# Refining a nanobody against a DUF4262 protein

The target is a DUF4262 domain-containing protein from Alphaproteobacteria.

Target sequence: MSKYSDYEEKVLSIIDKHGWQFTFVFDPEGLTPDFGYSVGFTTSLGAPEFIIFGLPRELMNSMLWEIHRQIKEGAIPTDGMRWNGLLEGFDCISRKATHKNLHSEYTTSANWLWQEKGNEGSAEVFQIVWPGAQQGLFPWDEGCAQDVIDAQPNLWLSE

Starting nanobody, numbered sequentially along the chain: QVQLQESGGGLVQAGGSLRLSCAASGISISKNLMAWYRQTPGKQRERIAIILNVVWYSYVDSVKGRFTISRDDAKNTMYLQMNSLIPEDTAVYYCNLIRYYPGGGENFWGRGTQVTVSS

The two are predicted to dock like this:
């Protein structure tokens, strides 16, 4: 009998084959934004994991693959870093996620992997934040459209 | 086969209006990023409008206030409403769709439709 559940076995198999897994989470009642995050950047790149909210599933998956490629080519993620090439025509900004419930509410599988690899503490996560298309404003900018703000929970805030 | 078919181009006097349509087949436009480009002879193709949804869309400055991008996912069609046309809008207009997959995006292009604005 495997130590791992069927899901955990699948995650480990995908990481072994591709270096990381895209994990998509949606609210079937539509009350909270969908999100996607990486599981395995720590293994394949020695880098933090990433989370994105509020975009179509396949777009978020594509953006995470591009982040993987840029880190593999030498990008070093930092808080406030501007990322070109993730979203057509617009830069995104990475923010270090410090929310107290980060792993219990969002990046559960990423933290599970971190601990299964024998690491202490918890997995480091960055949130990719995208701007409103009309004015290029981010959620922290005055005047940012409420739809853009509502689509992106503030994981860069500890509370 | 993914195909994009533009229509609605033609000859129009300055100050006039045209509505371009881009009908997609072989793919649903829902949840895909789409754009309008235009190209004049001897210049590179320029993206003039982009749309993901009813709240996420943008225009280049030269067309803001005159052009409106929209989409009707039920009809699988994107539109460009072009008002207050000027001779500088004369170009071939192209429809673009990006289909996302793990590791990237694939661009699809229409054949283009000519818009000619006479003075």
């Amino acid at each position: 009998m495997s130590k791992y559940s069927d899901y955990e076995e699948k995650v480990l198999s995908i990481i072994d084959k591709h270096g990381w897994q895209f994990t998509f989470v949606f609210d079937p009642e539509g009350l909270t934004p969908d999100f996607g995050y990486s599981v395995g950047f720590t293994t394949s790149l020695g880098a933090p994991e990433f989370i994105i909210f509020g975009l179509p599933r396949e777009l978020m998956n594509s953006m995470l693959w591009e982040i993987h490629r840029q880190i593999k080519e030498g990008a070093i993620p930092t808080d406030g870093m501007r990322w070109n090439g993730l979203l057509e025509g617009f830069d995104c900004i990475s923010r270090k996620a410090t929310h107290k419930n980060l792993h219990s509410e969002y990046t559960t599988s990423a933290n599970w992997l971190w601990q299964e690899k024998g690491n202490e503490g918890s997995a480091e996560v960055f949130q990719i934040v995208w701007p409103g298309a009309q004015q290029g404003l981010f959620p922290w900018d005055e005047g940012c459209a409420q739809d853009v703000i509502d689509a992106q929970p503030n994981l860069w805030l500890s509370e | 086969q993914v195909q994009l078919q533009e229509s609605g181009g033609g000859l129009v006097q300055a100050g006039g209006s045209l509505r371009l349509s881009c009908a997609a087949s072989g793919i649903s436009i829902s949840k895909n990023l789409m754009a309008w480009y235009r190209q004049t002879p001897g210049k590179q193709r320029e993206r003039i409008a982009i749309i993901l949804n009813v709240v996420w869309y943008s225009y280049v400055d030269s067309v803001k206030g005159r052009f409106t991008i929209s989409r009707d996912d039920a009809k699988n069609t994107m539109y460009l409403q072009m008002n207050s046309l000027i001779p500088e809008d004369t170009a071939v207009y192209y429809c673009n769709l990006i289909r996302y997959y793990p590791g990237g995006g694939e661009n699809f292009w229409g054949r283009g439709t000519q818009v000619t604005v006479s003075s």

All structures and effects on binding here are computed estimates, untested by experiment.

## Candidate 1: V55K

What is the call on V55K: keep, cut, or indifferent?

Prediction: Indifferent; binding is about flat.

Binder V55, in CDR2, rests against D147 on a target helix. Lysine preserves that contact and adds a salt bridge, but the attraction may only repay the cost of restraining a flexible side chain and displacing water. The starting design remains the incumbent, the best so far.

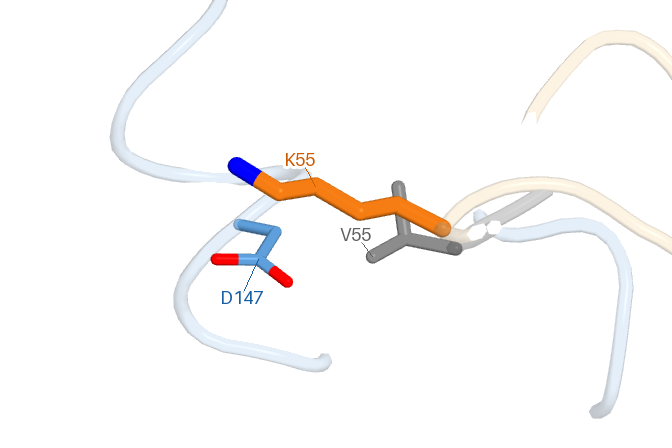
V55K beside target D147, with the old side chain in gray, the new one in orange and the target in blue. Throughout, dashed lines are the polar contacts of just the one model drawn; the discussion ignores those that don't recur across predictions.

## Candidate 2: P102N

Suppose you are deciding whether to order the P102N variant. Is it expected to bind better or worse than the incumbent?

Prediction: Neither; it is about the same.

In CDR3, binder P102 lies against target W65, whereas asparagine hydrogen-bonds to target N61. The exchange of a nonpolar contact for a polar one appears even, and the incumbent stands.

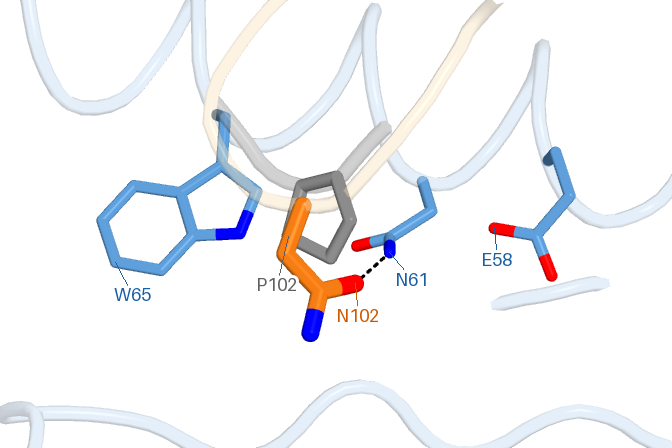
P102N with target E58, N61 and W65.

## Candidate 3: I50V, W56R, Y100K

Does binding survive I50V, W56R and Y100K intact?

Prediction: No, it weakens greatly.

In the incumbent, I50 touches target E88, and Y100 lies along target E58, L59 and S62. Binder W56 nestles among target L87, F90, W130 and A133 and hydrogen-bonds to the backbone of target P131. Replacing both aromatics with flexible, charged chains plausibly undoes much of this packing. However, the variant cannot be placed reliably, so its contacts are unknown. It is discarded.

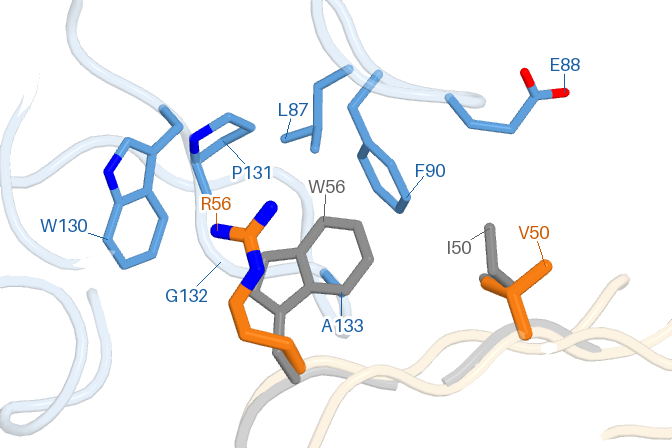
W56R and I50V, overlaid on the incumbent's pose, near target L87, E88, F90 and W130.

## Candidate 4: I50H, Y57F, Y100H

If I50H, Y57F and Y100H are made, does binding suffer?

Prediction: Yes, severely.

Binder Y57 both touches and hydrogen-bonds to target Q134; phenylalanine retains its ring but lacks its hydroxyl. The histidines put a polar ring where I50 meets target E88 and a smaller ring where Y100 meets the target helix. With no dependable structure for the variant, any of these could be responsible. The incumbent stays.

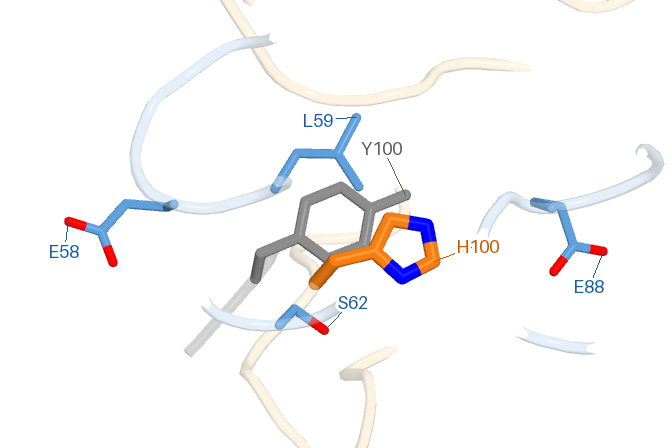
Y100H, overlaid on the incumbent's pose, with target E58, L59, S62 and E88.

## Candidate 5: K31I, I50R

How is binding affected by K31I and I50R?

Prediction: Very negatively.

Binder K31, in CDR1, leans on target P56, and branched isoleucine may fit there differently. Arginine at binder position 50 might seem a natural partner for target E88, but binder R47 already forms that salt bridge, so another arginine could crowd or repel it. This is conjecture, since the variant's placement is uncertain. Neither substitution is kept.

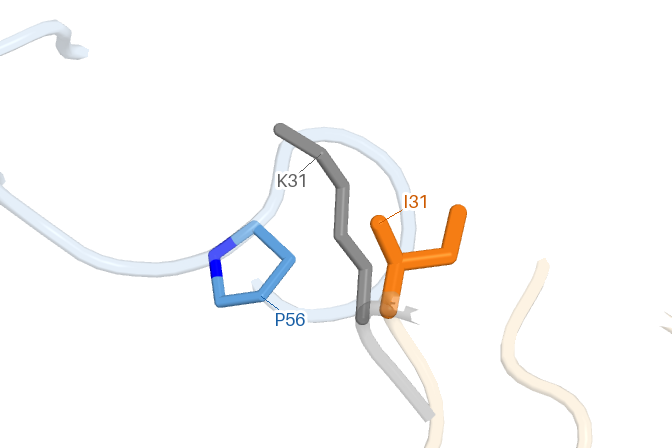
K31I, overlaid on the incumbent's pose, beside target P56.

## Candidate 6: W56V, Y101D

Briefly: what do W56V and Y101D do to binding?

Prediction: They impair it greatly.

Valine can neither span the hydrophobic patch around target F90 and W130 nor donate a side-chain hydrogen bond. Binder Y101 only grazes target S62, but aspartate adds negative charge near an acidic surface. Either could contribute, and no trustworthy arrangement emerges to separate them. The incumbent is unchanged.

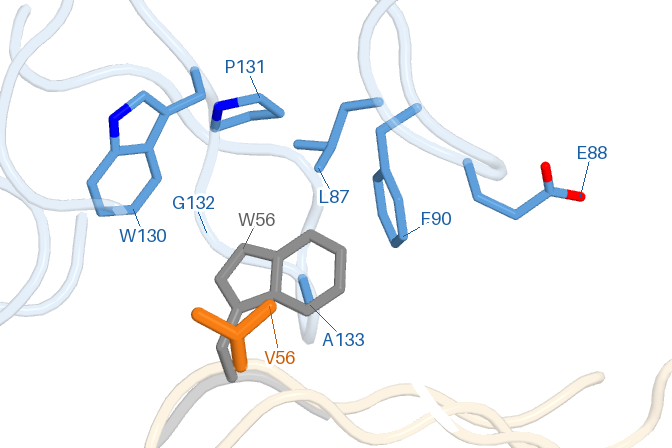
W56V, overlaid on the incumbent's pose, among target L87, F90, W130 and A133.

## Candidate 7: L33Y, I50Y, Y101R

Keep, cut, or indifferent: what is your call on L33Y, I50Y and Y101R?

Prediction: Cut; binding worsens sharply.

Binder L33 and I50 both contact target E88, and two tyrosines may overfill that space. The model finds no convincing way to seat this variant, so a role for Y101R, at the interface's edge, cannot be excluded.

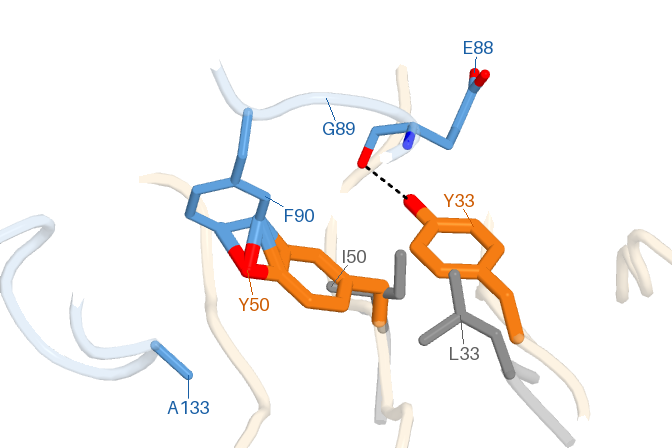
I50Y and L33Y with target E88, G89, F90 and A133.

## Candidate 8: V55I, G105K

You are considering ordering the variant with V55I and G105K. Should it bind better or worse than the incumbent?

Prediction: Better; binding improves.

Binder I55 contacts target D147 as valine does. Binder G105 scarcely reaches target S62, whereas K105 forms a salt bridge with target E88. The new charge pair is a plausible source of the gain, although neither substitution is tested alone. Both enter the new incumbent.

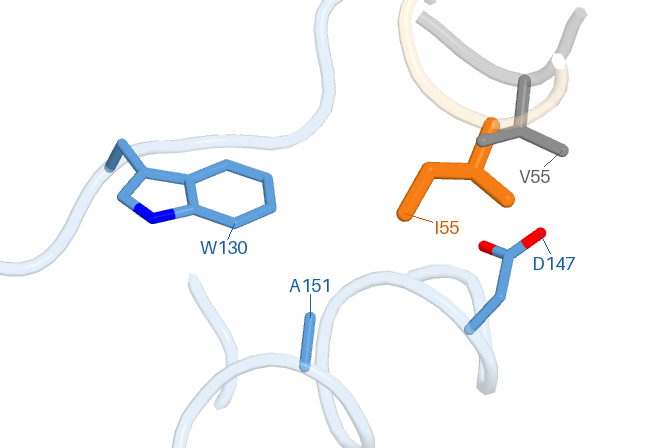
V55I with target W130, D147 and A151.

## Candidate 9: K31R

Does binding come through K31R intact?

Prediction: Yes, essentially unchanged.

Lysine and arginine both rest against target P56, which suggests that either long, positive side chain can supply this contact. The incumbent retains K31.

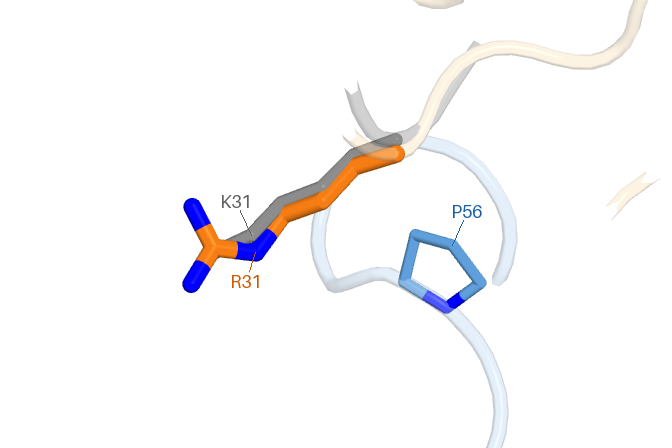
K31R beside target P56.

## Candidate 10: Y100N, P102I

Would binding suffer with Y100N and P102I?

Prediction: Yes, it would.

Binder N100 still touches target L59 and S62 and gains a hydrogen bond to the latter, but it loses tyrosine's contact with target E58. Binder I102 settles against target W65, which P102 only skims in this incumbent. Elsewhere, binder L33 parts from target E88. The lost packing seems to outweigh the additions, and the pair is dropped.

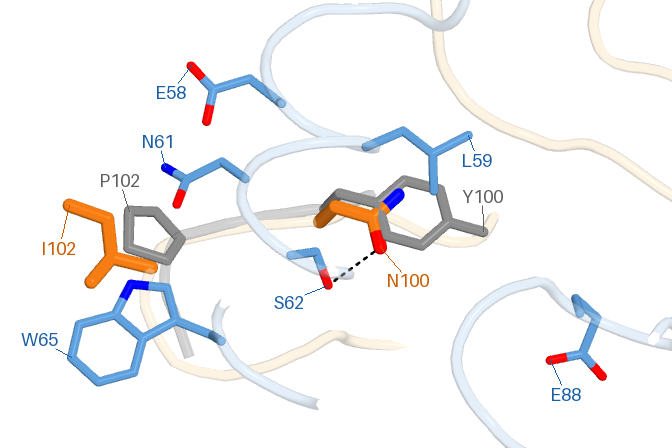
Y100N and P102I with target E58, L59, S62 and W65.

## Candidate 11: W56I, P102W, G103M

How do W56I, P102W and G103M affect binding?

Prediction: Negatively, by a wide margin.

Binder I56 retains target F90 and W130 but gives up L87, A133 and the hydrogen bond to P131. The binder's previously marginal CDR3 positions gain contacts: W102 meets target H18 and makes backbone hydrogen bonds to target N61 and W65, while M103 lies against that same W65.

Neighbors shift too, with binder S58 trading target A133 for F90 and binder L33 leaving target E88. The CDR3 gains apparently cannot offset the disturbance around CDR2, so the incumbent holds.

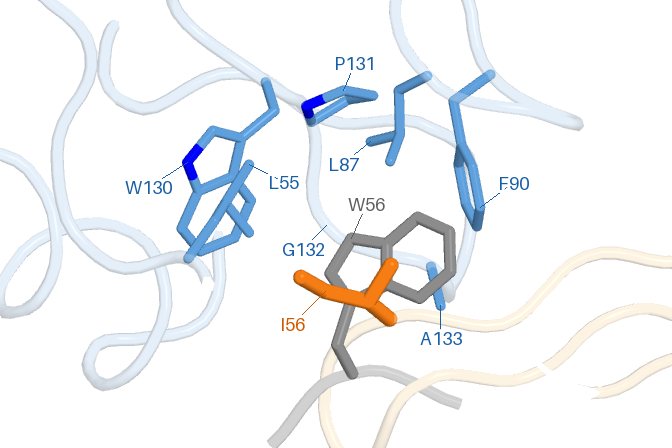
W56I among target L87, F90, W130, P131 and A133.

## Candidate 12: Y57R

In short: Y57R and binding?

Prediction: It impairs binding.

Binder Y57 lies against target Q134 and hydrogen-bonds to it, while arginine hardly engages either Q134 or neighboring A133. As this substitution comes alone, losing that interaction is the likely cause. Y57 stays.

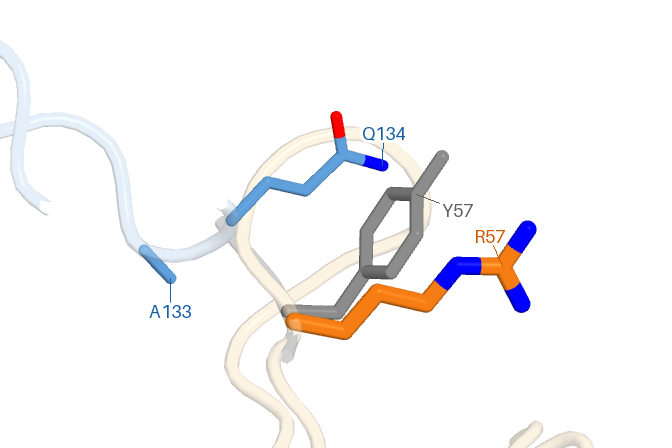
Y57R beside target A133 and Q134.

## Candidate 13: I50M, S58I

What is the verdict on I50M and S58I: keep, cut, or indifferent?

Prediction: Cut; binding becomes far worse.

Binder M50 largely loses isoleucine's contact with target E88. Binder I58 presses against target F90 and A133 but cannot make serine's hydrogen bond to the A133 backbone. Elsewhere, binder Y57 gains a backbone hydrogen bond to target Q134, and binder G104 loses one to target S62. Added bulk beside the target loop may shift the nanobody unfavorably.

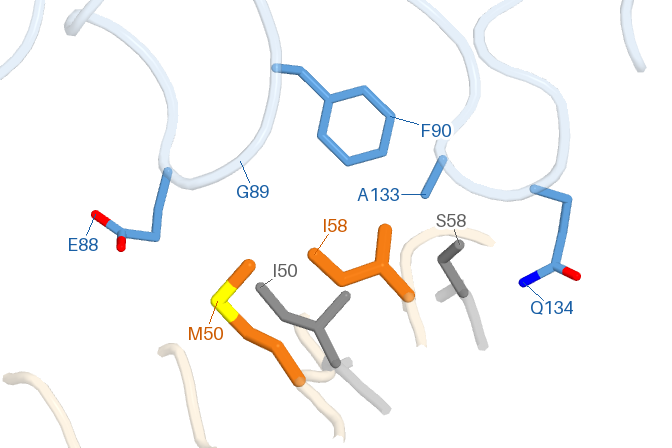
S58I and I50M with target E88, F90, A133 and Q134.

## Candidate 14: I50L, S58G, G104Q

Before ordering a variant with I50L, S58G and G104Q, would you expect better or worse binding than the incumbent's?

Prediction: Better; binding improves.

Leucine moves the contact at binder position 50 from target E88 to hydrophobic F90. Binder G58 and Q104 make only faint contact, giving up hydrogen bonds to target A133 and S62, respectively. Yet binder L52 now reaches target L59, binder W56 adds target G132, and the binder's framework K64 hydrogen-bonds to the backbone of target Q134.

Leucine's shape and glycine's small size may let CDR2 sit closer, though the individual effects are unresolved. All three substitutions join the incumbent.

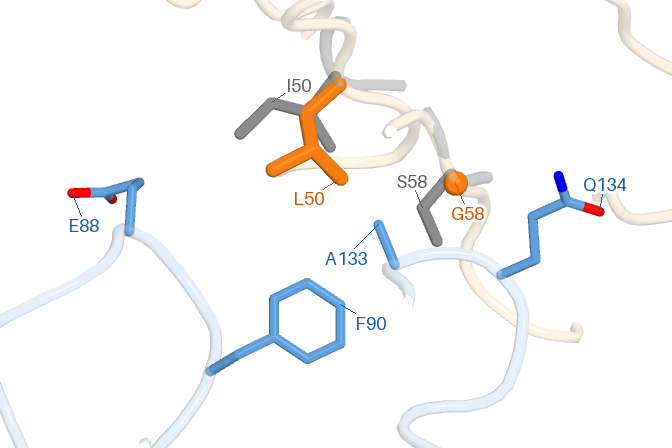
S58G and I50L with target E88, F90, A133 and Q134.

## Candidate 15: G58I, P102L, G103Y

Does binding withstand G58I, P102L and G103Y?

Prediction: No, it weakens drastically.

All three original binder residues make only glancing contact: G58 near target A133 and Q134, and P102 and G103 near target W65. The variant has no reliable placement, so contacts cannot explain the result. Isoleucine may crowd the target loop, or replacing proline and glycine may reshape CDR3. The incumbent remains.

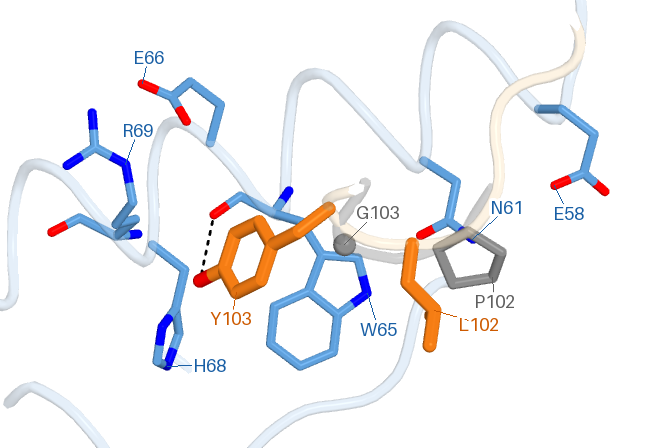
G103Y and P102L with target E58, N61, W65 and their neighbors.

## Candidate 16: P102N

If P102N is made in the current incumbent, does binding suffer?

Prediction: No, it actually improves.

Here binder P102 merely brushes target E58, N61 and W65. Binder N102 makes a backbone hydrogen bond to target E58, plausibly using the amide hydrogen that proline lacks, although binder Y100 loses touch with target S62.

The same substitution is neutral in candidate 2, where it costs a fuller contact with target W65 and bonds to N61 instead. Its value seems to depend on how the surrounding loop sits. This time it is kept.

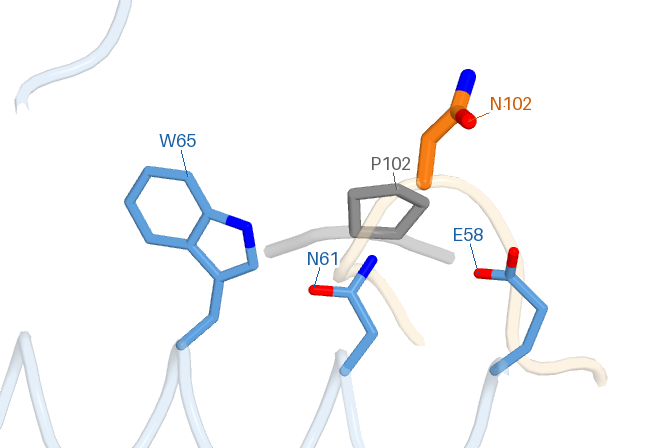
P102N with target E58, N61 and W65.

## The resulting design

Candidate 16 is the best overall. It carries I50L, V55I, S58G, P102N, G104Q and G105K, and is predicted to bind far better than the start, with a confidently modeled interface.

Final sequence: QVQLQESGGGLVQAGGSLRLSCAASGISISKNLMAWYRQTPGKQRERIALILNVIWYGYVDSVKGRFTISRDDAKNTMYLQMNSLIPEDTAVYYCNLIRYYNGQKENFWGRGTQVTVSS

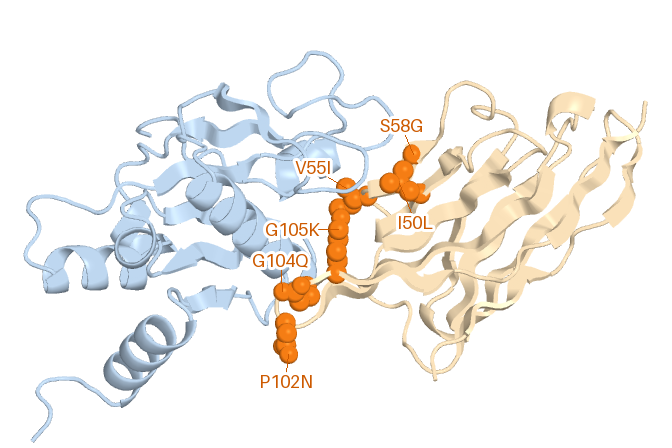
The final complex, with the target in pale blue, the binder in pale orange and side chains that differ from the start as orange spheres.

## What this target wants from a binder

The predictions favor aromatic side chains at the binder's main contacts: W56 in the hydrophobic patch around target F90 and W130, Y57 against target Q134, and Y100 along target E58 and L59. Every candidate replacing one of them fares worse, although only Y57 is changed alone.

Around target E88, they favor positive charge from binder R47 and K105, with aliphatic support from L33 and I98. The preferred binder also combines L50, against target F90, with glycine at 58, and in that setting N102 offers a backbone hydrogen bond to target E58. Binder position 31 accepts lysine or arginine, and 55 tolerates valine, isoleucine or lysine.

The predictions argue against shrinking W56 or Y100, placing aromatic or charged residues at binder position 50, and putting isoleucine at 58, though these warnings all rest on combined substitutions. They favor an added salt bridge or hydrogen bond only when it suits the fit of the whole interface.